# Mutations in a minibinder against a DjlA domain protein

The target is the co-chaperone DjlA N-terminal domain-containing protein from Methylomonas.

Target sequence: MLEQIKFFFEKHLSLPSPEVATEMQLQEALTALMTEMMTMDDVCQDVERTKILSLVKQCFSLSTEQAETLLANAEQMRRQAVDYYQFTSTINQCLSPEEKTTFVKSLWQIAYADGNIDPQEEYMVRKIADLLGVSHTDFILAKLRANPNP

Starting binder sequence: SREEDIEALQRYISTGQTLLAQAQGRYERAKAGMRRGEPDAEWYYRRARARIRSYREDIRNDRAALRALQ

Backbone model:
């Protein structure tokens, strides 16, 4: 017991706590998937970036500077990732089904940011929803709830 | 409705085929880049290959779901 505690501190002394690291990793994973929406619609990238910043500020209670840092880190992580597994694995471990549905609504809000959803954006939202285990019903409801002109 | 689901699956299959073709093009360019020793070419190759696999699986599943509704 005591020797294990000493060894743990020596091994992890310079690292953030597991709880803080998990929250940062979750925020990065969520934001990285949001940035996939940007690459699907190059023409509207500035509008979508502004929407992502607004969403992460609100959802994570961040300052503008913190949100911009998070977005930059998440974009870099997304560019370096071969697939989505590292992001969806973190989200599936940390979010409830209701929270996952709320996140899918956020993806739809990003897609609606320029007024129209193109087919590749719709495809990406469905693919992310499937990877998170969000039901087809909840996927559709999230789209309806995100539509600015219901 | 069943008709809305059919139409959505048809859109998903069409979009998936477009994305697959784009990934296949990136895959071939990455292979050529690896032969020329271009930086990051192996990473682009692995990413394109992973995306091709994923889109093929999506299309297969969507075609099966469409057949089940028709």
């Amino acid at each position: 017991m005591l020797e294990q505690i000493k060894f743990f501190f020596e091994k992890h002394l310079s690292l953030p706590s597991p709880e803080v690291a998990t929250e940062m990793q979750l925020q990065e994973a969520l934001t990285a998937l949001m940035t996939e929406m940007m690459t699907m619609d190059d023409v509207c990238q500035d509008v979508e970036r502004t929407k992502i910043l607004s969403l992460v500020k609100q959802c994570f209670s961040l300052s503008t500077e913190q949100a911009e840092t998070l977005l930059a880190n998440a974009e870099q992580m997304r560019r370096q990732a071969v697939d989505y597994y590292q992001f969806t694995s973190t989200i599936n471990q940390c979010l409830s089904p209701e929270e996952k549905t709320t996140f899918v609504k956020s993806l739809w809000q990003i897609a609606y940011a320029d007024g129209n959803i193109d087919p590749q954006e719709e495809y990406m939202v469905r693919k992310i929803a499937d990877l998170l285990g969000v039901s087809h019903t909840d996927f559709i409801l999230a789209k309806l709830r995100a539509n600015p002109n219901p | 409705s069943r008709e809305e689901d059919i139409e959505a699956l048809q859109r998903y299959i069409s979009t998936g085929q477009t994305l697959l073709a784009q990934a296949q093009g990136r895959y071939e360019r990455a292979k050529a880049g690896m032969r020329r020793g271009e930086p990051d070419a192996e990473w682009y190759y692995r990413r394109a290959r992973a995306r091709i696999r994923s889109y093929r699986e999506d299309i297969r599943n969507d075609r099966a779901a469409l057949r089940a509704l028709q």

All structures and mutation effects described here come from computational predictions, not from measurements.

Trial 1. Q: Should I prioritize Y to K at position 44 when choosing which binders to make? A: Yes; predicted binding rises. Neither side chain at this helix 2 position holds a steady contact with the target, although binder A50 now rests against target V82. The mutation trades an aromatic ring for a flexible, positive side chain, but the contacts offer no clear reason for the gain. This variant becomes the parent, the best design so far and the basis for further mutations.

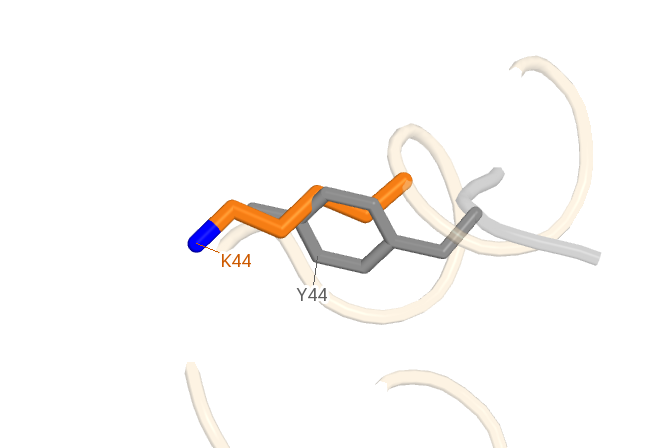
Close-up of Y to K at position 44, with the old side chain gray and the new one orange; target residues, blue in close-ups, are too distant to appear here. Here and below, any dashes link polar atoms that lie close in one sampled model; the discussion ignores those that don't recur across predictions.

Trial 2. Q: In which direction does L to V at position 19 push binding? A: Steeply downward, in the prediction, so the parent stays. On helix 1, L19 lies against target Q120 and Y123, and valine touches the same pair. Valine is shorter and less favorable in a helix, so it may fill this space less snugly or destabilize the backbone.

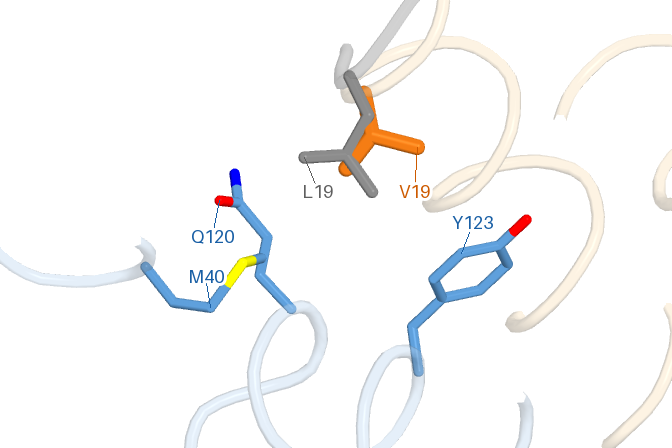
L to V at position 19, with target M40, Q120 and Y123.

Trial 3. Q: What is your best estimate of whether R to Y at position 46, with R to E at position 47, strengthens, weakens or preserves binding? A: The pair greatly weakens it, by this estimate, and is dropped. On helix 2, R46 grazes target V82, while R47 brushes target R78, R79, A81 and V82. Neither replacement keeps a steady contact, though binder R51 gains a hydrogen bond to target Y84. Losing those light contacts or two positive charges may be costly.

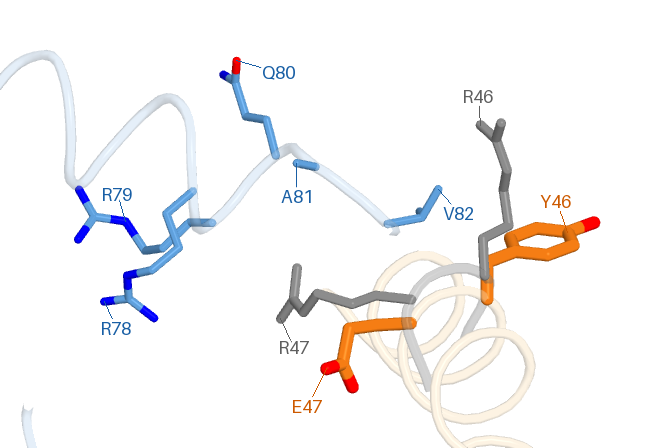
R to Y at position 46 and R to E at position 47, with target R78 through V82.

Trial 4. Q: Should I prioritize L to F at position 19 together with Y to R at position 55? A: No; predicted binding falls sharply, and the parent stays. Binder L19 and Y55 meet target Y123 from different helices, with L19 also touching target Q120. The variant cannot be placed reliably on the target. Added bulk at 19 or a charge replacing the ring at 55 could disturb this packing.

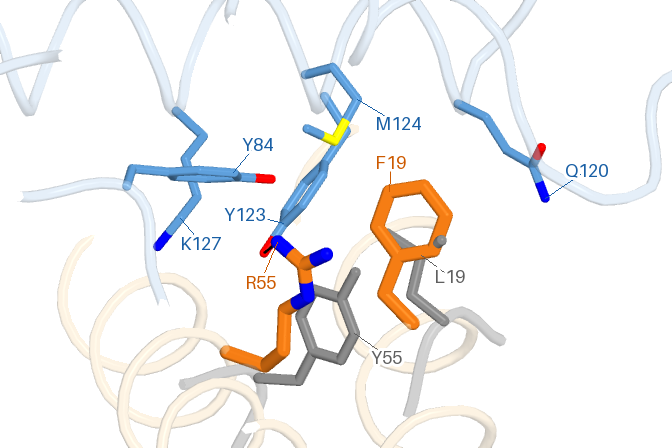
L to F at position 19 and Y to R at position 55, with target Y84, Q120, Y123, M124 and K127.

Trial 5. Q: In which direction does R to E at position 47, alone, push binding? A: Downward, as modelled, so it is not kept. Of the arginine's light contacts, glutamate retains only the one with target R78. Binder W43 and R51 gain hydrogen bonds to the target's R79 backbone and Y84, respectively, so the contacts do not readily explain the loss. The steeper fall in trial 3 suggests that tyrosine at 46 adds harm there.

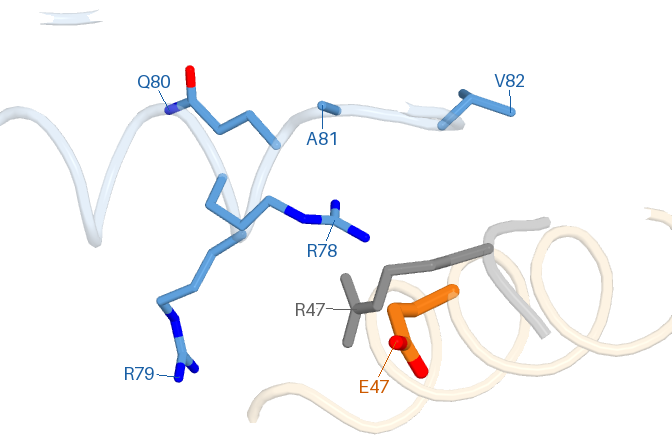
R to E at position 47, with target R78 through V82.

Trial 6. Q: Would you estimate that G to F at position 16, with T to S at position 18, strengthens, weakens or preserves binding? A: It weakens greatly, by this prediction, and neither mutation is kept. On helix 1, G16 just reaches target Y123 and T18 skims target Q120. The variant has no dependable bound arrangement. Glycine may leave room for the target's ring that phenylalanine would crowd, though serine could also contribute.

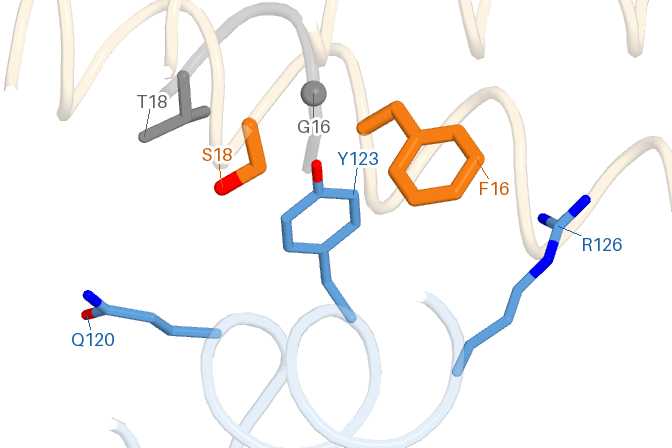
G to F at position 16 and T to S at position 18, with target Q120, Y123 and R126.

Trial 7. Q: Does R to Y at position 47, with Y to N at position 55, deserve priority? A: No; computed binding drops steeply, and the parent stays. Binder R47 lightly touches the target around R78 and V82, and binder Y55 leans on target Y123. The variant's placement is too uncertain to assign contacts. As in trial 4, losing the ring at 55 is a plausible cause, but neither trial isolates it.

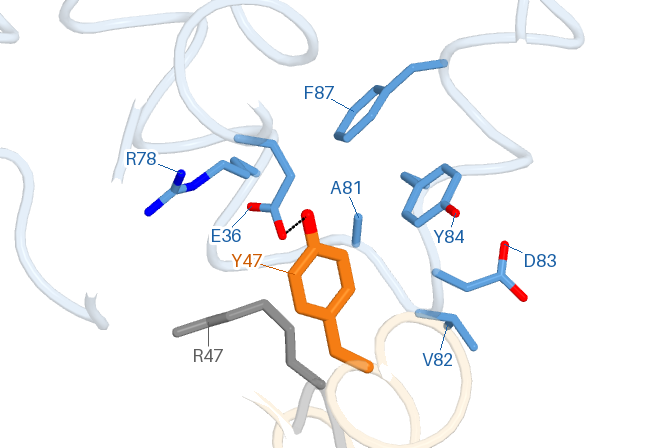
R to Y at position 47, with target residues including R78, A81, V82 and Y84.

Trial 8. Q: Which way does Y to F at position 12, with A to F at position 50, push binding? A: Upward, in the prediction, and both mutations enter the parent. On helix 1, F12 keeps the packing against target E122 and R126 and adds Y123. On helix 2, A50 reaches only target V82, whereas F50 spans V82, D83 and Y84. Broader nonpolar packing probably helps, though the credit cannot be divided between the rings.

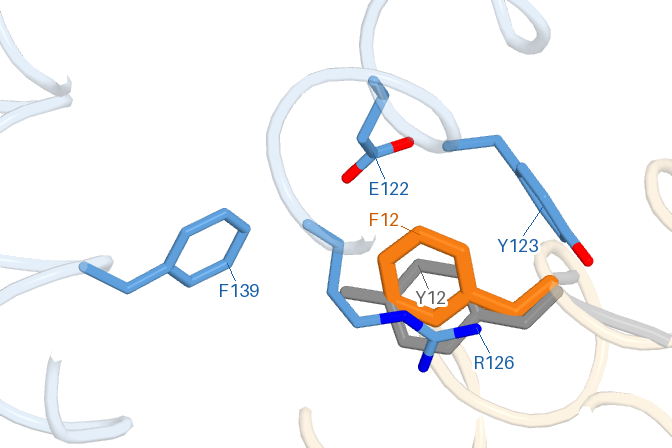
Y to F at position 12, with target E122, Y123, R126 and F139.

Trial 9. Q: What is your best estimate for A to M at position 8 with R to G at position 47: stronger, weaker or preserved binding? A: Stronger, by this estimate, and both pass into the parent. Early in helix 1, A8 has no steady contact, while the longer, nonpolar methionine reaches target I140. Glycine gives up the hydrogen bond to the target's R79 backbone and the packing against V82 that binder R47 makes in the trial 8 design. Binder D5 gains a hydrogen bond to target H136, and binder F50 and S54 settle against target A81 and Y84, respectively. Together these gains appear to outweigh the loss.

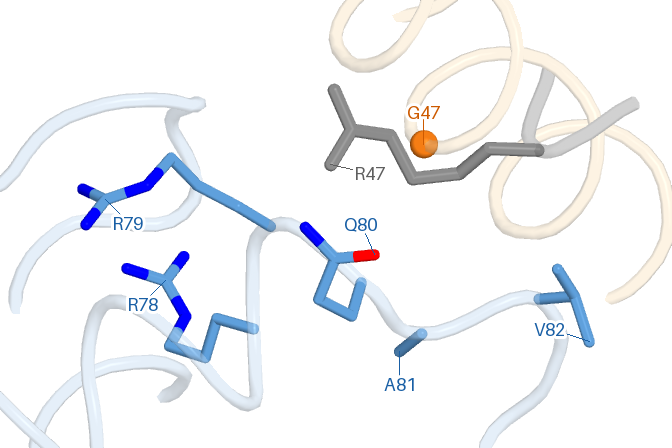
R to G at position 47, with target R78 through V82.

Trial 10. Q: Should I prioritize R to E at position 11 with Q to D at position 22? A: No; predicted binding falls a long way, so the parent stays. On helix 1, R11 forms a salt bridge with target E122, despite lying near target K143, and Q22 hydrogen-bonds to target Q120. Neither replacement holds a contact, and binder F50 and S54 lose target A81 and Y84. Glutamate may be repelled by target E122, and aspartate may be too short to reach its partner.

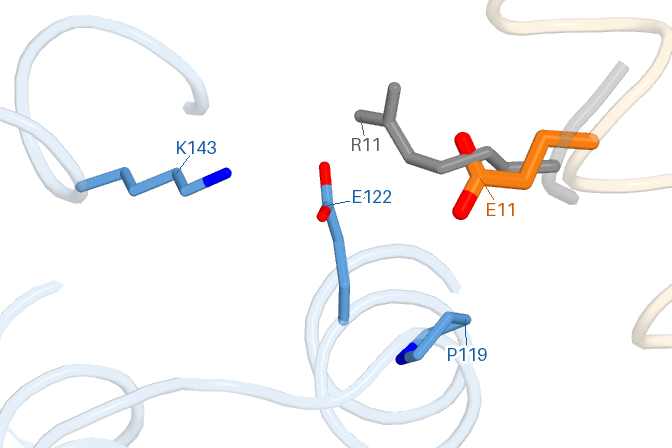
R to E at position 11, with target P119, E122 and K143.

Trial 11. Q: In which direction does M to E at position 8, with F to A at position 50, push binding? A: Downward, as computed, and neither is kept. Binder E8 loses the methionine's contact with target I140 and only grazes H136 and F139. Alanine shrinks the ring's coverage of target A81 through Y84 to a faint touch on V82. Among other shifts, binder D5 loses its bond to target H136. Reduced nonpolar packing at either site could explain the decline.

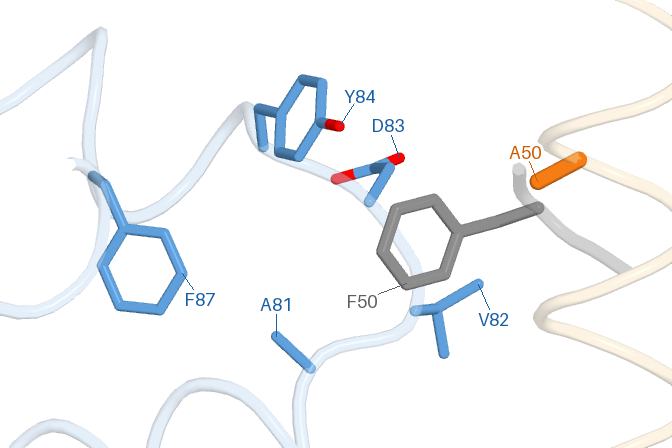
F to A at position 50, with target A81 through Y84 and F87.

Trial 12. Q: Would you expect Y to L at position 27 to strengthen, weaken or preserve binding? A: It weakens binding, by this estimate, so the parent keeps tyrosine. Neither residue at this helix 1 position steadily touches the target, so the contacts leave the result unexplained. The ring might support the binder's own fold.

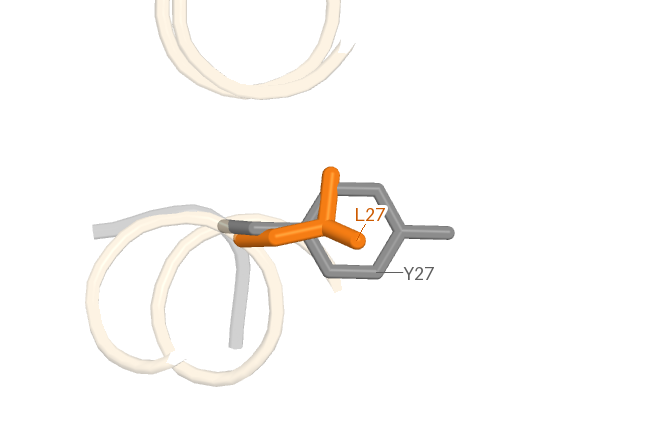
Y to L at position 27, with no target residue near enough to draw.

Trial 13. Q: Is F to Y at position 12, with Q to E at position 22, worth prioritizing? A: No; modelled binding falls sharply, and the parent stays. Binder Y12 still lies against target E122 and R126 but loses Y123. Binder E22 gives up the hydrogen bond to target Q120, merely brushing it and M40. Binder D5 and F50 also lose target H136 and A81. The added hydroxyl may suit this site poorly, and glutamate cannot donate a hydrogen bond as glutamine can.

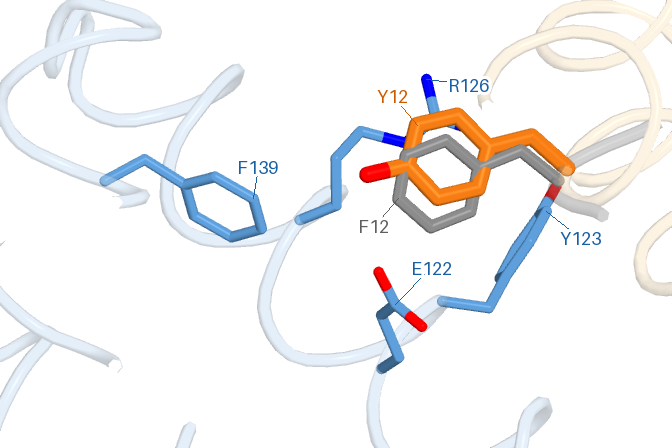
F to Y at position 12, with target E122, Y123, R126 and F139.

Trial 14. Q: Which way does L to P at position 19, with R to E at position 51, push binding? A: Far downward, in the prediction, and both are discarded. Binder L19 sits against target Q120 and Y123, while R51 on helix 2 forms a salt bridge with target E36, close to target R78. No trustworthy complex emerges for the variant. Proline probably distorts helix 1, and glutamate could turn attraction to target E36 into repulsion.

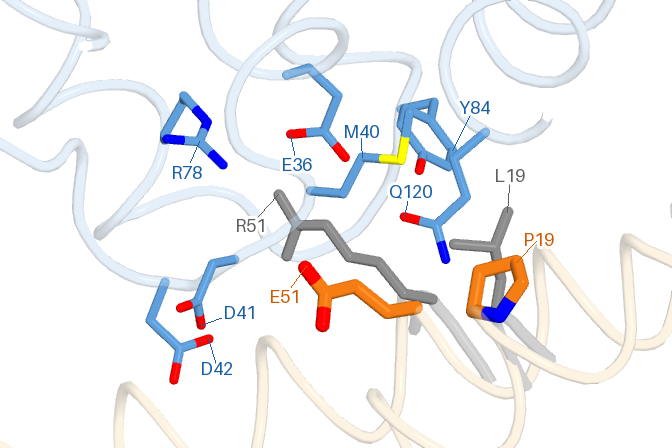
L to P at position 19 and R to E at position 51, laid onto the parent's pose, with target residues including E36, R78 and Q120.

Trial 15. Q: By your best estimate, does F to Y at position 12, with F to A at position 50, strengthen, weaken or preserve binding? A: It is predicted to weaken it greatly, so the parent stays. Undoing trial 8 removes position 12's contact with target Y123 and leaves position 50 touching only target V82. Binder D5 and M8 also lose target H136 and I140. New contacts from binder W43 to target Q80 and binder R51 to target Y84 apparently cannot compensate.

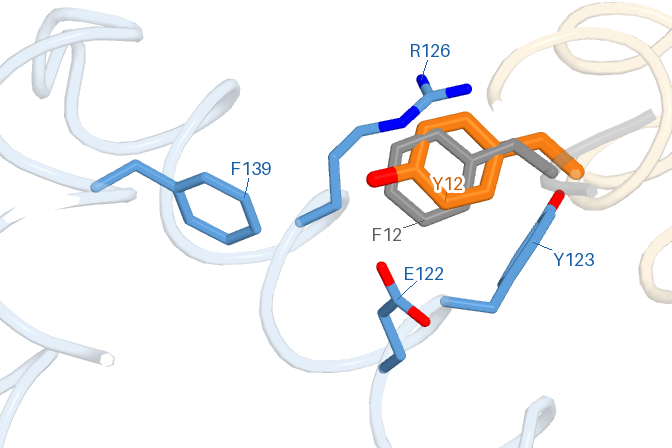
F to Y at position 12, beside target E122, Y123, R126 and F139.

Trial 16. Q: Should I prioritize F to Y at position 12 with Y to Q at position 55? A: No; expected binding drops steeply, and neither is kept. Here Y12 retains the phenylalanine's partners and adds a hydrogen bond to target E122. Binder Q55 touches and hydrogen-bonds to target Y123 but loses the tyrosine's packing against target K127. Binder D5 and F50 again lose target H136 and A81. Hydrogen bonds may be poor substitutes for aromatic packing here, since polar groups must shed water to form them.

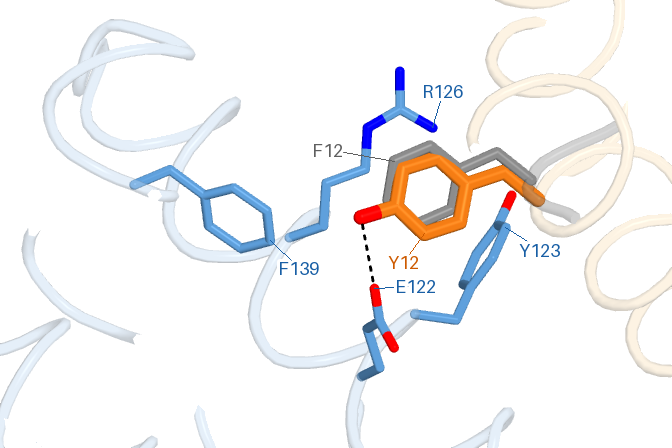
F to Y at position 12, shown with target E122, Y123, R126 and F139.

Trial 17. Q: In which direction does F to M at position 12, with R to H at position 46, push binding? A: Downward, as modelled, so the parent stays. Methionine keeps the contacts with target E122, Y123 and R126, while histidine loses the arginine's light touches on target R79, Q80 and V82. Binder M8 also leaves target I140. A flexible chain may seat helix 1 less firmly than a ring, though either mutation could be responsible.

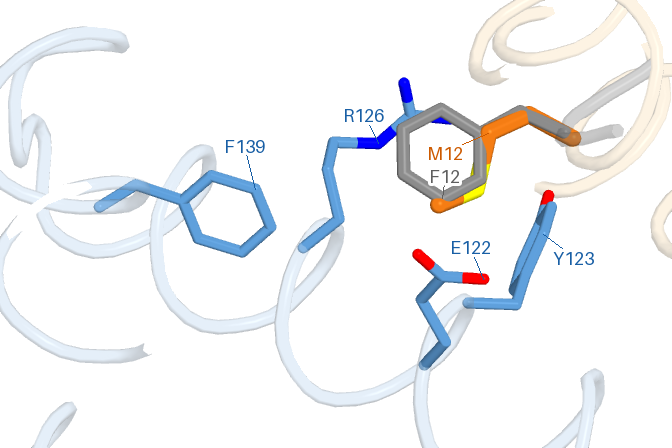
F to M at position 12, with target E122, Y123, R126 and F139.

The best design overall is the parent from trial 9, carrying M8, F12, K44, G47 and F50. Its predicted binding is far better than that of the starting design, and its interface is modelled with confidence.

Final binder sequence: SREEDIEMLQRFISTGQTLLAQAQGRYERAKAGMRRGEPDAEWKYRGARFRIRSYREDIRNDRAALRALQ

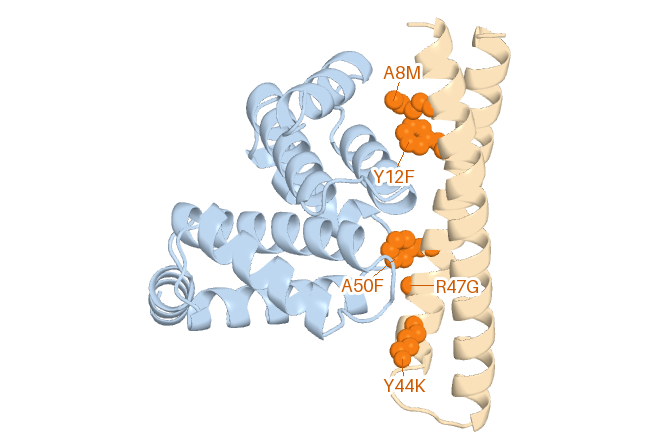
The whole final complex, with the target pale blue, the binder pale orange and side chains that differ from the start as orange spheres.

The predictions favor a binder that surrounds target Y123, here with F12, T15, L19, Y55 and D58. Leucine is preferred to valine at 19. Paired mutations point, less directly, to phenylalanine at 12, an aromatic ring at 55, another at 50 covering target A81 through Y84, and a long nonpolar side chain at 8 reaching target I140. The favored design also has lysine at 44, which ends up against target D42, and accommodates glycine at 47.

Around this core, the modelled interface pairs opposite charges: binder R11, R26 and R51 with target E122, D42 and E36, and binder D58 and D62 with target K127 and R126. Binder D5 and Q22 add hydrogen bonds to target H136 and Q120.

The predictions disfavor leucine at binder position 27 and glutamate at 47. On the evidence of paired mutations, they also argue against acidic residues at 8, 11, 22 and 51, tyrosine or methionine at 12, bulk at 16, proline or phenylalanine at 19, replacing R46, and giving up the rings at 50 and 55.